The target is a monooxygenase from Pseudomonadota: MGKAMSQQSVFQDNKHHVCLELMKGEVADAVLEAIRECNNDVKVSNLPGFLVIEVPDRLEVSAESVCDHLGRSGWVMTDLNEIMAAFAGQIEIYTEQDLVLSRLKV

The starting binder is a nanobody, numbered sequentially along its chain: QVQLVESGGGSVQPGESLRLSCQASGRISDFLLMAWYRQAPGKQRELVARIFKLGNIQYGDSAWGRFTISRDNTRNTVYLQMTSLNVEDTAVYYCNGIFVSKGSDGGIQDYWGRGTQVTVSS

In silico complex, binder last:
Amino acid sequence: MGKAMSQQSVFQDNKHHVCLELMKGEVADAVLEAIRECNNDVKVSNLPGFLVIEVPDRLEVSAESVCDHLGRSGWVMTDLNEIMAAFAGQIEIYTEQDLVLSRLKV
Amino acid sequence: QVQLVESGGGSVQPGESLRLSCQASGRISDFLLMAWYRQAPGKQRELVARIFKLGNIQYGDSAWGRFTISRDNTRNTVYLQMTSLNVEDTAVYYCNGIFVSKGSDGGIQDYWGRGTQVTVSS
Repeated sequence: MGKAMSQQSVFQDNKHHVCLELMKGEVADAVLEAIRECNNDVKVSNLPGFLVIEVPDRLEVSAESVCDHLGRSGWVMTDLNEIMAAFAGQIEIYTEQDLVLSRLKV
Repeated sequence: QVQLVESGGGSVQPGESLRLSCQASGRISDFLLMAWYRQAPGKQRELVARIFKLGNIQYGDSAWGRFTISRDNTRNTVYLQMTSLNVEDTAVYYCNGIFVSKGSDGGIQDYWGRGTQVTVSS
């Protein structure tokens, strides 16, 4: 729970992809399934302790969809802060209801 | 309101090093991430490096292998150690912090410093 985690990565090739890195667990699994429902061409990678979700150009997900996959109410999108290890792209929307990430504008 | 103040910029020759500091008026351990951006004249602002709340670090292309981001949560300071500087590194360097508050409309509070100039010339 309190362990420090540090990773270094090259950010160069993310111009056309959006990436969300989450600590593994029940919430990360529900978020992934919610993302798969709302987005096309979702690529998933497993790293030790982390789930990496990649989507071309734009990643959208709602708290409602995540709650459906969790099987409970009361989870809000901003609770994602507790497990978000990293993301690539820029935040368009991040409220209690929704997260939208888009590719970096260059 | 959190204020971010950059320091450590200046003029150096190619091949030299600089260390930038960003002092925050609030607790940086509470932020989703802290970052360094830069903007050269006539160019778009670009990500240099960022460090996430949980400790993950990402570097932009121009920074990889030469720059190191770090933080000191007890001093509320984020650093950018720059080595092997070249003329293409000439830019204003900005400190950035993203805070996501629970229950707030929009949810995002995006803080920027006013920048510190780095000039690399012979």

All structures and outcomes here are computed, not measured by experiment.

The first variant modifies the binder through F52Y and Y59F, both in CDR2, and its predicted affinity holds steady. Y52 keeps phenylalanine's packing against the target's A85, A86 and F87 and adds a hydrogen bond to F87's backbone, but the binder's R50 and Q58 lose theirs. Position 59 also loses its backbone bond to the target's F11. Gains and losses may cancel, and neither swap is kept.

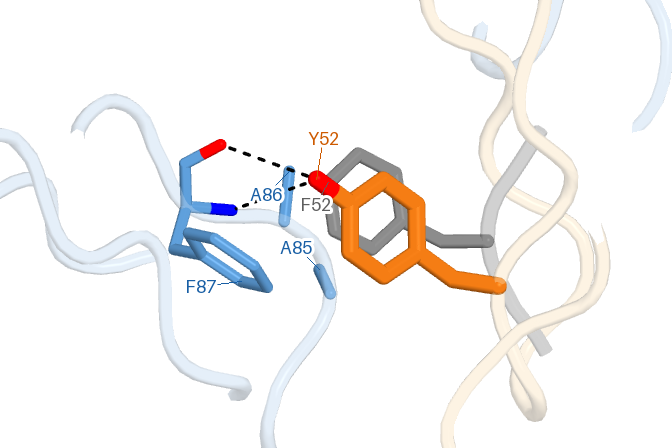
F52Y beside the target's A85, A86 and F87, with the old side chain gray, the new one orange and target residues blue. These views use one predicted model apiece and draw its polar contacts as dashes; the discussion ignores those that don't recur across predictions.

N56D, also in CDR2, has essentially no effect on predicted binding. Asparagine hydrogen-bonds to the target's Q7 and rests against A85, whereas aspartate lies against A86 and brings its negative charge near the target's E21. Any repulsion seems small or offset, and N56 stays.

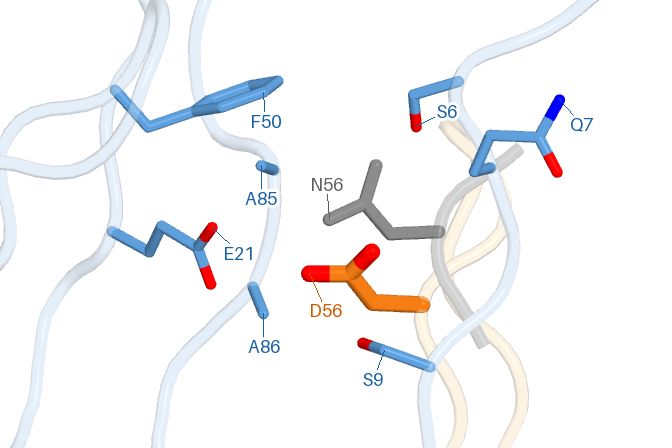
N56D among the target's Q7, E21, A85 and A86.

If we introduce L32R in CDR1 and L54S in CDR2, we see much looser predicted binding. The original leucines cover the target's M84 and M23, respectively, and the variant has no reliable docked position. Polar side chains probably suit these greasy methionines poorly, though neither swap can be blamed alone.

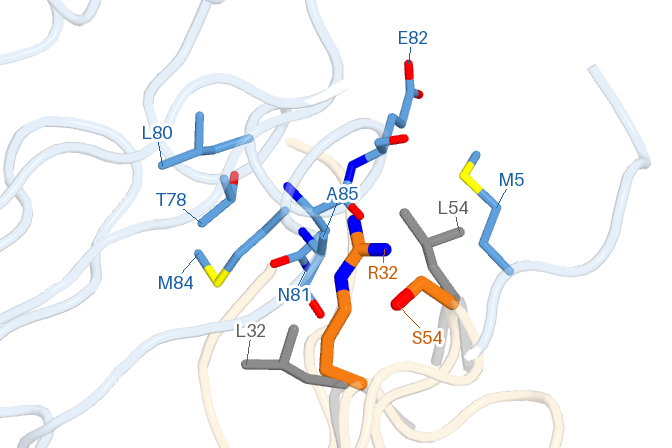
L32R and L54S laid onto the earlier design's pose, near the target's N81, E82 and M84.

With L33R in CDR1, modelled binding deteriorates sharply relative to the starting design. Leucine sits against the target's F87, and with arginine the complex becomes uncertain. A long, charged side chain is likely a poor substitute in this hydrophobic contact.

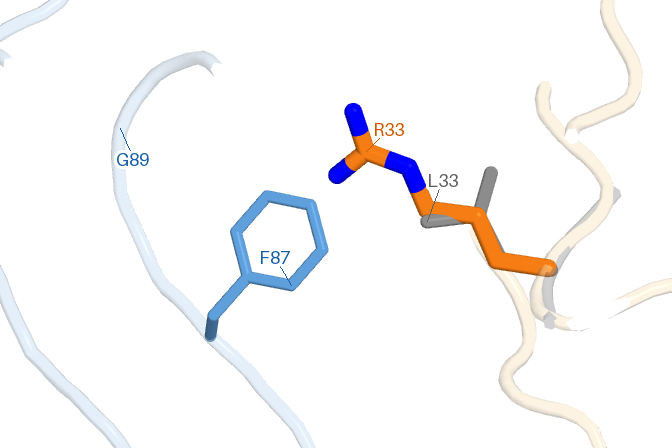
L33R laid onto the earlier design's pose, near the target's F87 and G89.

F52W and Y59F on the binder send predicted binding down. F52 lies along the target's A85 to F87 and Y59 pairs with the backbone of its F11, but their replacements cannot be placed with confidence. Since Y59F was tolerated alongside F52Y, tryptophan's bulk is the likelier, though unproven, cause.

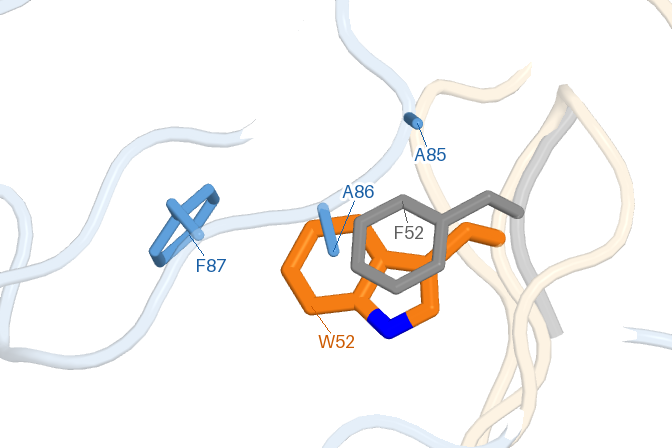
F52W beside the target's A85, A86 and F87.

Introduced into the starting design, N56T produces a large gain in predicted binding. Threonine gives up asparagine's hydrogen bond to the target's Q7, forms one to the backbone of A85, and nestles against M5 and A86. Its short, branched side chain offers both a hydroxyl and a methyl group, which plausibly suits this small-residue stretch of strand. The binder's L54 also picks up the target's M84. This becomes the best design so far.

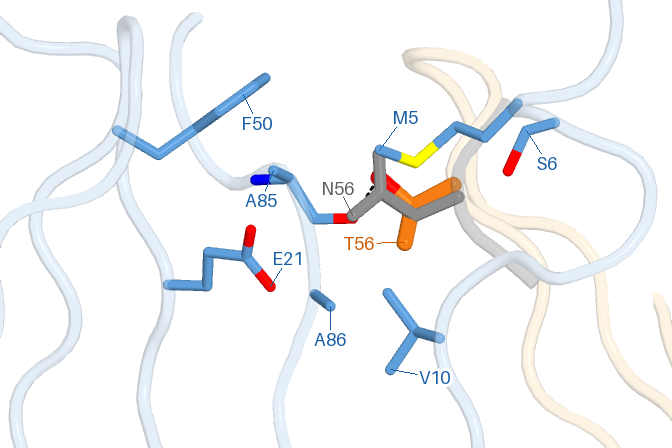
N56T among the target's M5, A85 and A86.

The binder is next modified through F52L in CDR2 and S101W in CDR3, and its predicted affinity falls steeply. F52 spans the target's A85 to F87, while S101 only grazes its T78. No dependable pose emerges, so the cause could be the lost ring, the added bulk or both.

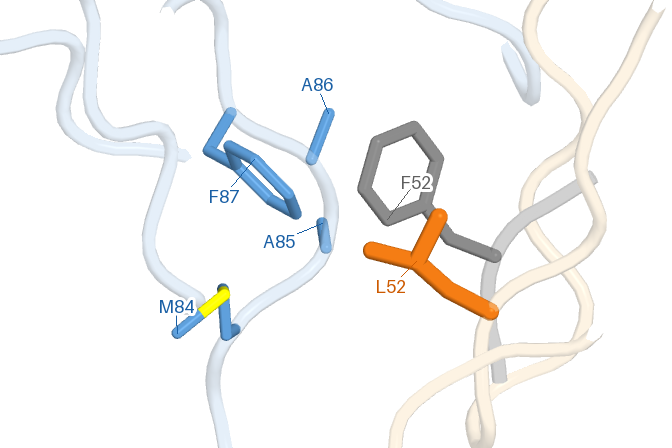
F52L beside the target's M84, A85, A86 and F87.

G107I in CDR3 is unfavorable for predicted binding. Glycine just brushes the target's Y94, and isoleucine finds no lasting contact. The loop may need glycine's flexibility, with the larger side chain earning nothing in return.

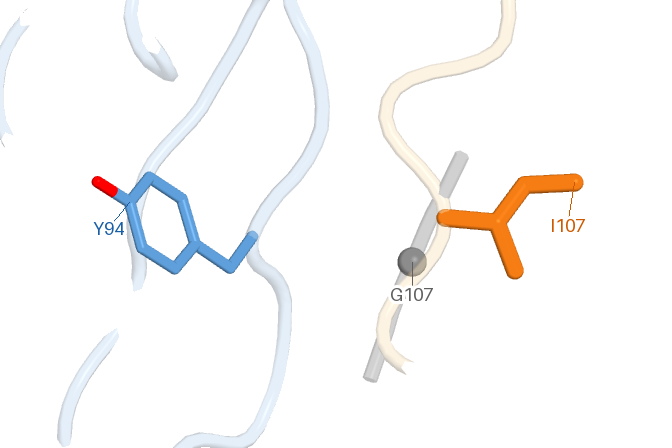
G107I near the target's Y94.

If we introduce L33F in CDR1 and K53F in CDR2, modelled binding becomes far looser. Beforehand, L33 leans on the target's F87 and K53 skims its N81; afterward, the binder's placement is uncertain. A ring might crowd F87 or sit badly by the polar N81 and E82, but the two effects cannot be separated.

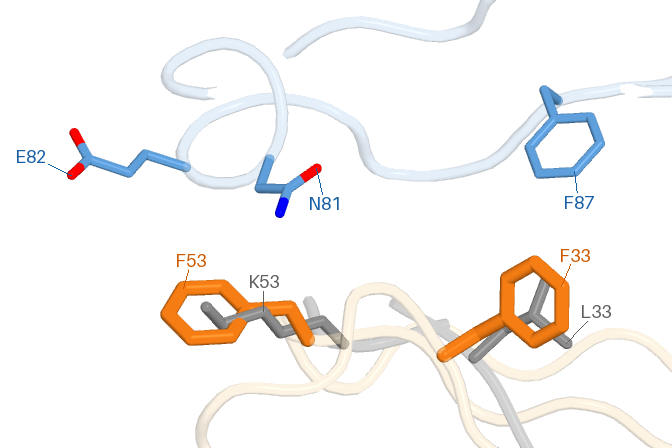
L33F and K53F with the target's N81, E82 and F87.

With L32F in CDR1 and K102L in CDR3, predicted binding deteriorates greatly relative to the best design so far. L32 lightly touches a target patch including M84, F87 and Y94, and K102 forms a salt bridge with the target's D79. The variant yields no trustworthy pose. Leucine cannot keep that bridge, though its loss need not explain the drop.

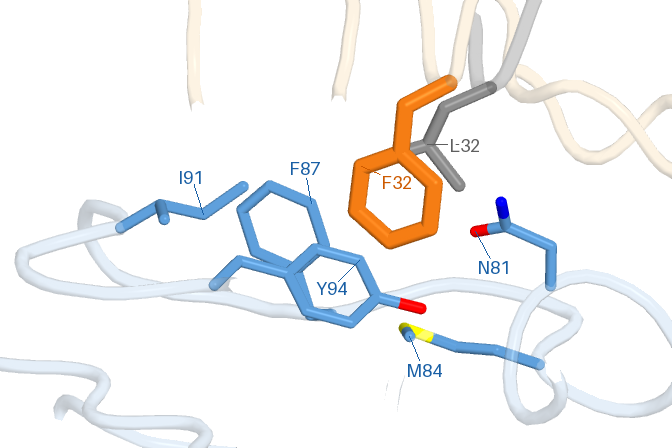
L32F among the target's N81, M84, F87, I91 and Y94.

K102R on the binder leaves predicted binding flat. Arginine makes the same salt bridge to the target's D79, suggesting that either positive side chain serves here. Lysine is retained.

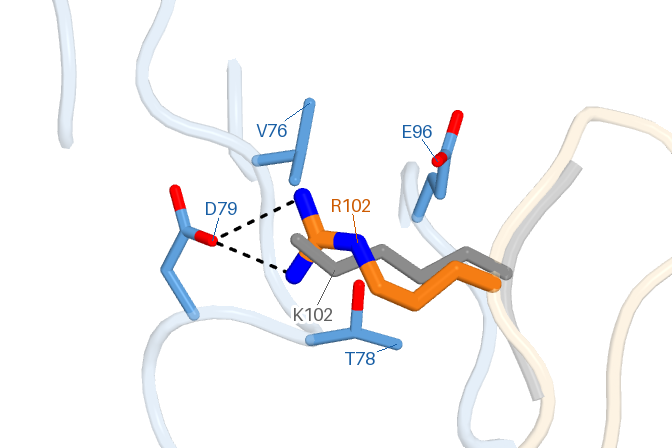
K102R near the target's T78, D79 and E96.

Introduced into the best design so far, L32W and the CDR2 swap Q58M produce a loss in predicted binding. Light contacts become fuller ones: tryptophan presses on the target's N81, M84, F87, I91 and Y94, and methionine on its F11, D13, F87 and A88. However, the binder's L54 leaves the target's I83 and M84, and the binder's R50 moves its hydrogen bond from the target's F87 to G89. The extra packing may come at the expense of the surrounding fit.

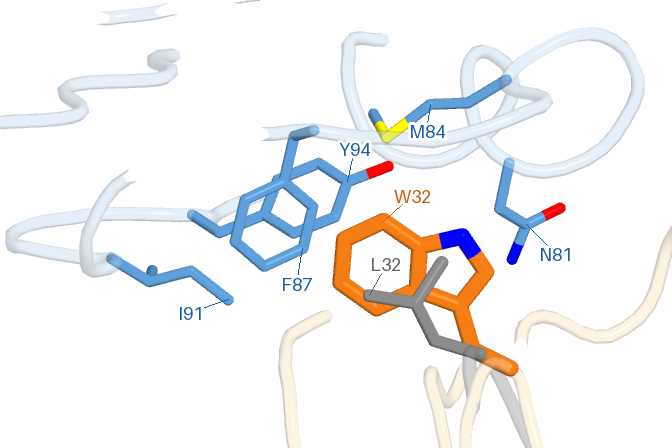
L32W among the target's N81, M84, F87, I91 and Y94.

When the binder is modified through L32F alone, its predicted affinity falls sharply. Leucine's light contacts around the target's M84 and Y94 give way to an unresolved pose, so this swap could by itself account for the drop seen with K102L. The flat ring may be the wrong shape. Size is not the whole story, since the tryptophan variant, which also carried Q58M, lost less.

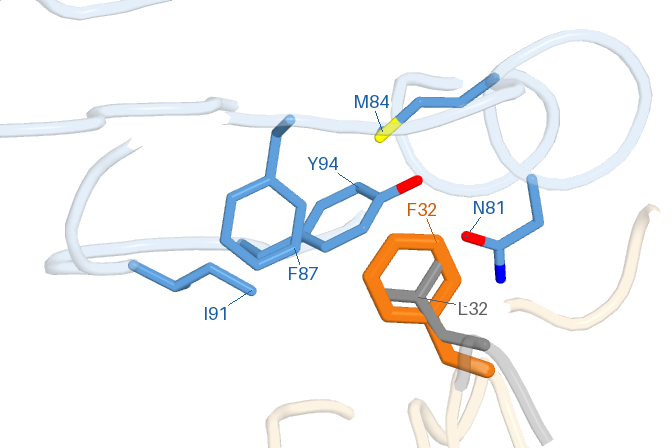
L32F beside the target's N81, M84, F87, I91 and Y94.

L54V in CDR2 with I108L in CDR3 is favorable for predicted binding. Valine keeps the target's M23 and I83 and trades M84 for E82, while L108 meets the target's I91 as isoleucine did. The binder's L32 now settles against the target's N81 and Y94, and the binder's F52 reaches M84. These modest changes of hydrophobic shape may help neighbors seat themselves, though neither earns the credit alone. Both are carried forward.

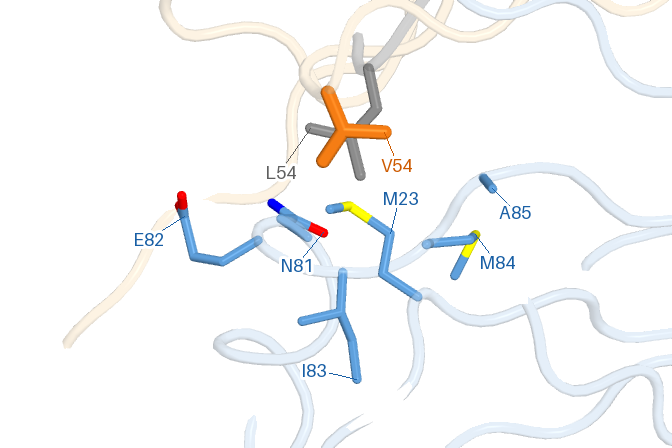
L54V among the target's M23, E82, I83 and M84.

If we introduce I57A in CDR2, we see steady predicted binding. Isoleucine only grazes the target's Q8, and alanine likewise its S6, so this side chain seems to contribute little. I57 stays.

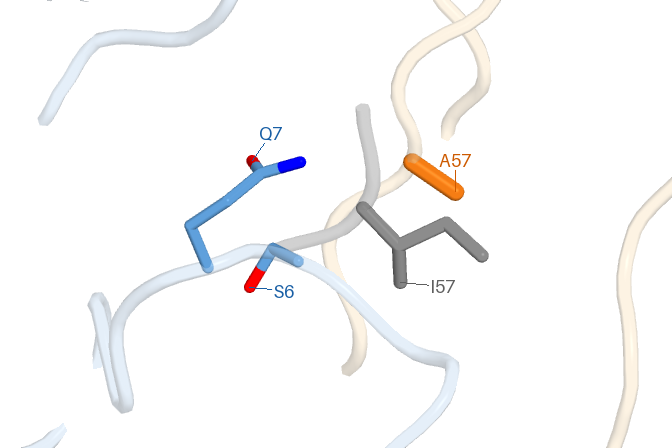
I57A near the target's S6 and Q7.

With K53R in CDR2 and G106L in CDR3, predicted binding deteriorates severely. Arginine preserves lysine's salt bridge to the target's E82 but loses the packing against it. Glycine's faint contact with the target's T95 disappears with leucine. Such small contact changes do not explain the size of the drop, although restricting the CDR3 backbone might.

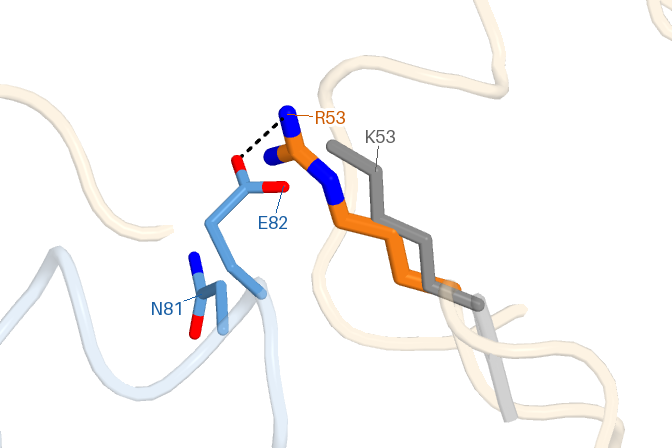
K53R beside the target's N81 and E82.

V54L and Q58S in the binder's CDR2 send predicted binding up. The restored leucine keeps the target's M23 but releases E82 and I83. Serine gives up glutamine's hydrogen bond to the target's F87 backbone and tucks against F11. The pose shifts, bringing the binder's T56 onto the target's F11, its framework L47 onto the target's L104, and its R50 into a hydrogen bond with the target's G89 backbone. A smaller residue at 58 may allow this repositioning, but the swaps come together, and both are kept.

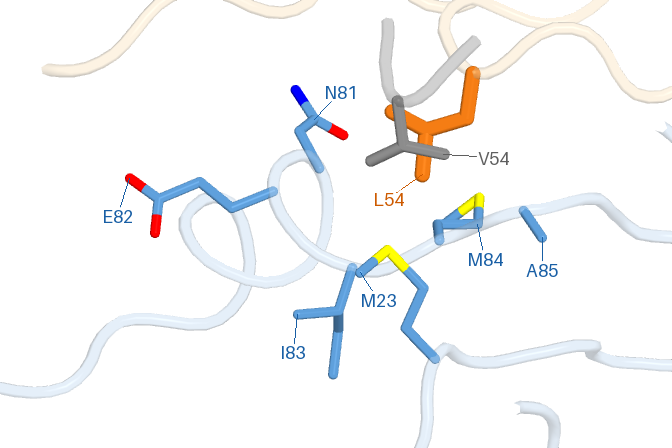
V54L among the target's M23, E82, I83 and M84.

That variant is the overall best, differing from the start by N56T, Q58S and I108L. It has a confidently modelled interface and is predicted to bind far better than the starting design.

Its sequence is: QVQLVESGGGSVQPGESLRLSCQASGRISDFLLMAWYRQAPGKQRELVARIFKLGTISYGDSAWGRFTISRDNTRNTVYLQMTSLNVEDTAVYYCNGIFVSKGSDGGLQDYWGRGTQVTVSS

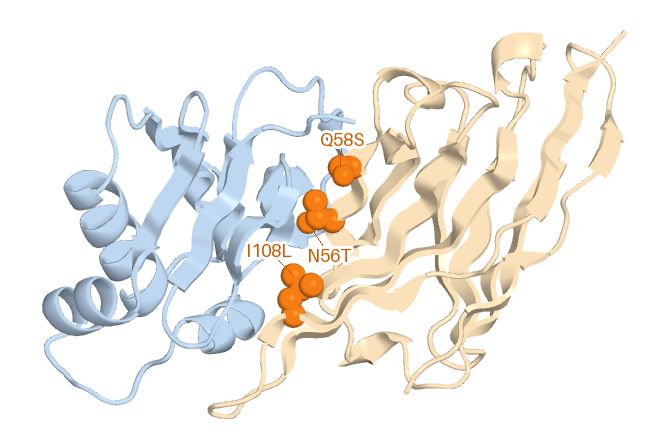
The whole final complex, with the target pale blue, the binder pale orange and the side chains that differ from the start as orange spheres.

The predictions favor a binder whose CDR2 engages two target strands. The binder's I57 and Y59 pair backbone to backbone with the target's S9, F11 and D13, supported by framework residues D61 and W64, which hydrogen-bond to the target's Q12. Against the target's A85 to F87, they favor phenylalanine or perhaps tyrosine at binder position 52, and above all threonine at 56, the only swap to give a gain by itself. Serine fits at 58, at least alongside L54.

Around those strands, the favored side chains are mostly aliphatic and moderate in size: binder L33 on target F87, L32 on target Y94, leucine or valine at 54 on target M23, and L108 on target I91 and Y94. Lysine or arginine at binder position 102 pairs with the target's D79.

The predictions argue against phenylalanine at binder position 32, arginine at 33 and isoleucine in place of G107. Paired swaps also cast doubt on tryptophan at 32 or 52 and on replacing G106. On this target, better modelled binding comes from small adjustments of shape and hydrogen bonding, while every variant that adds a new aromatic ring fares worse.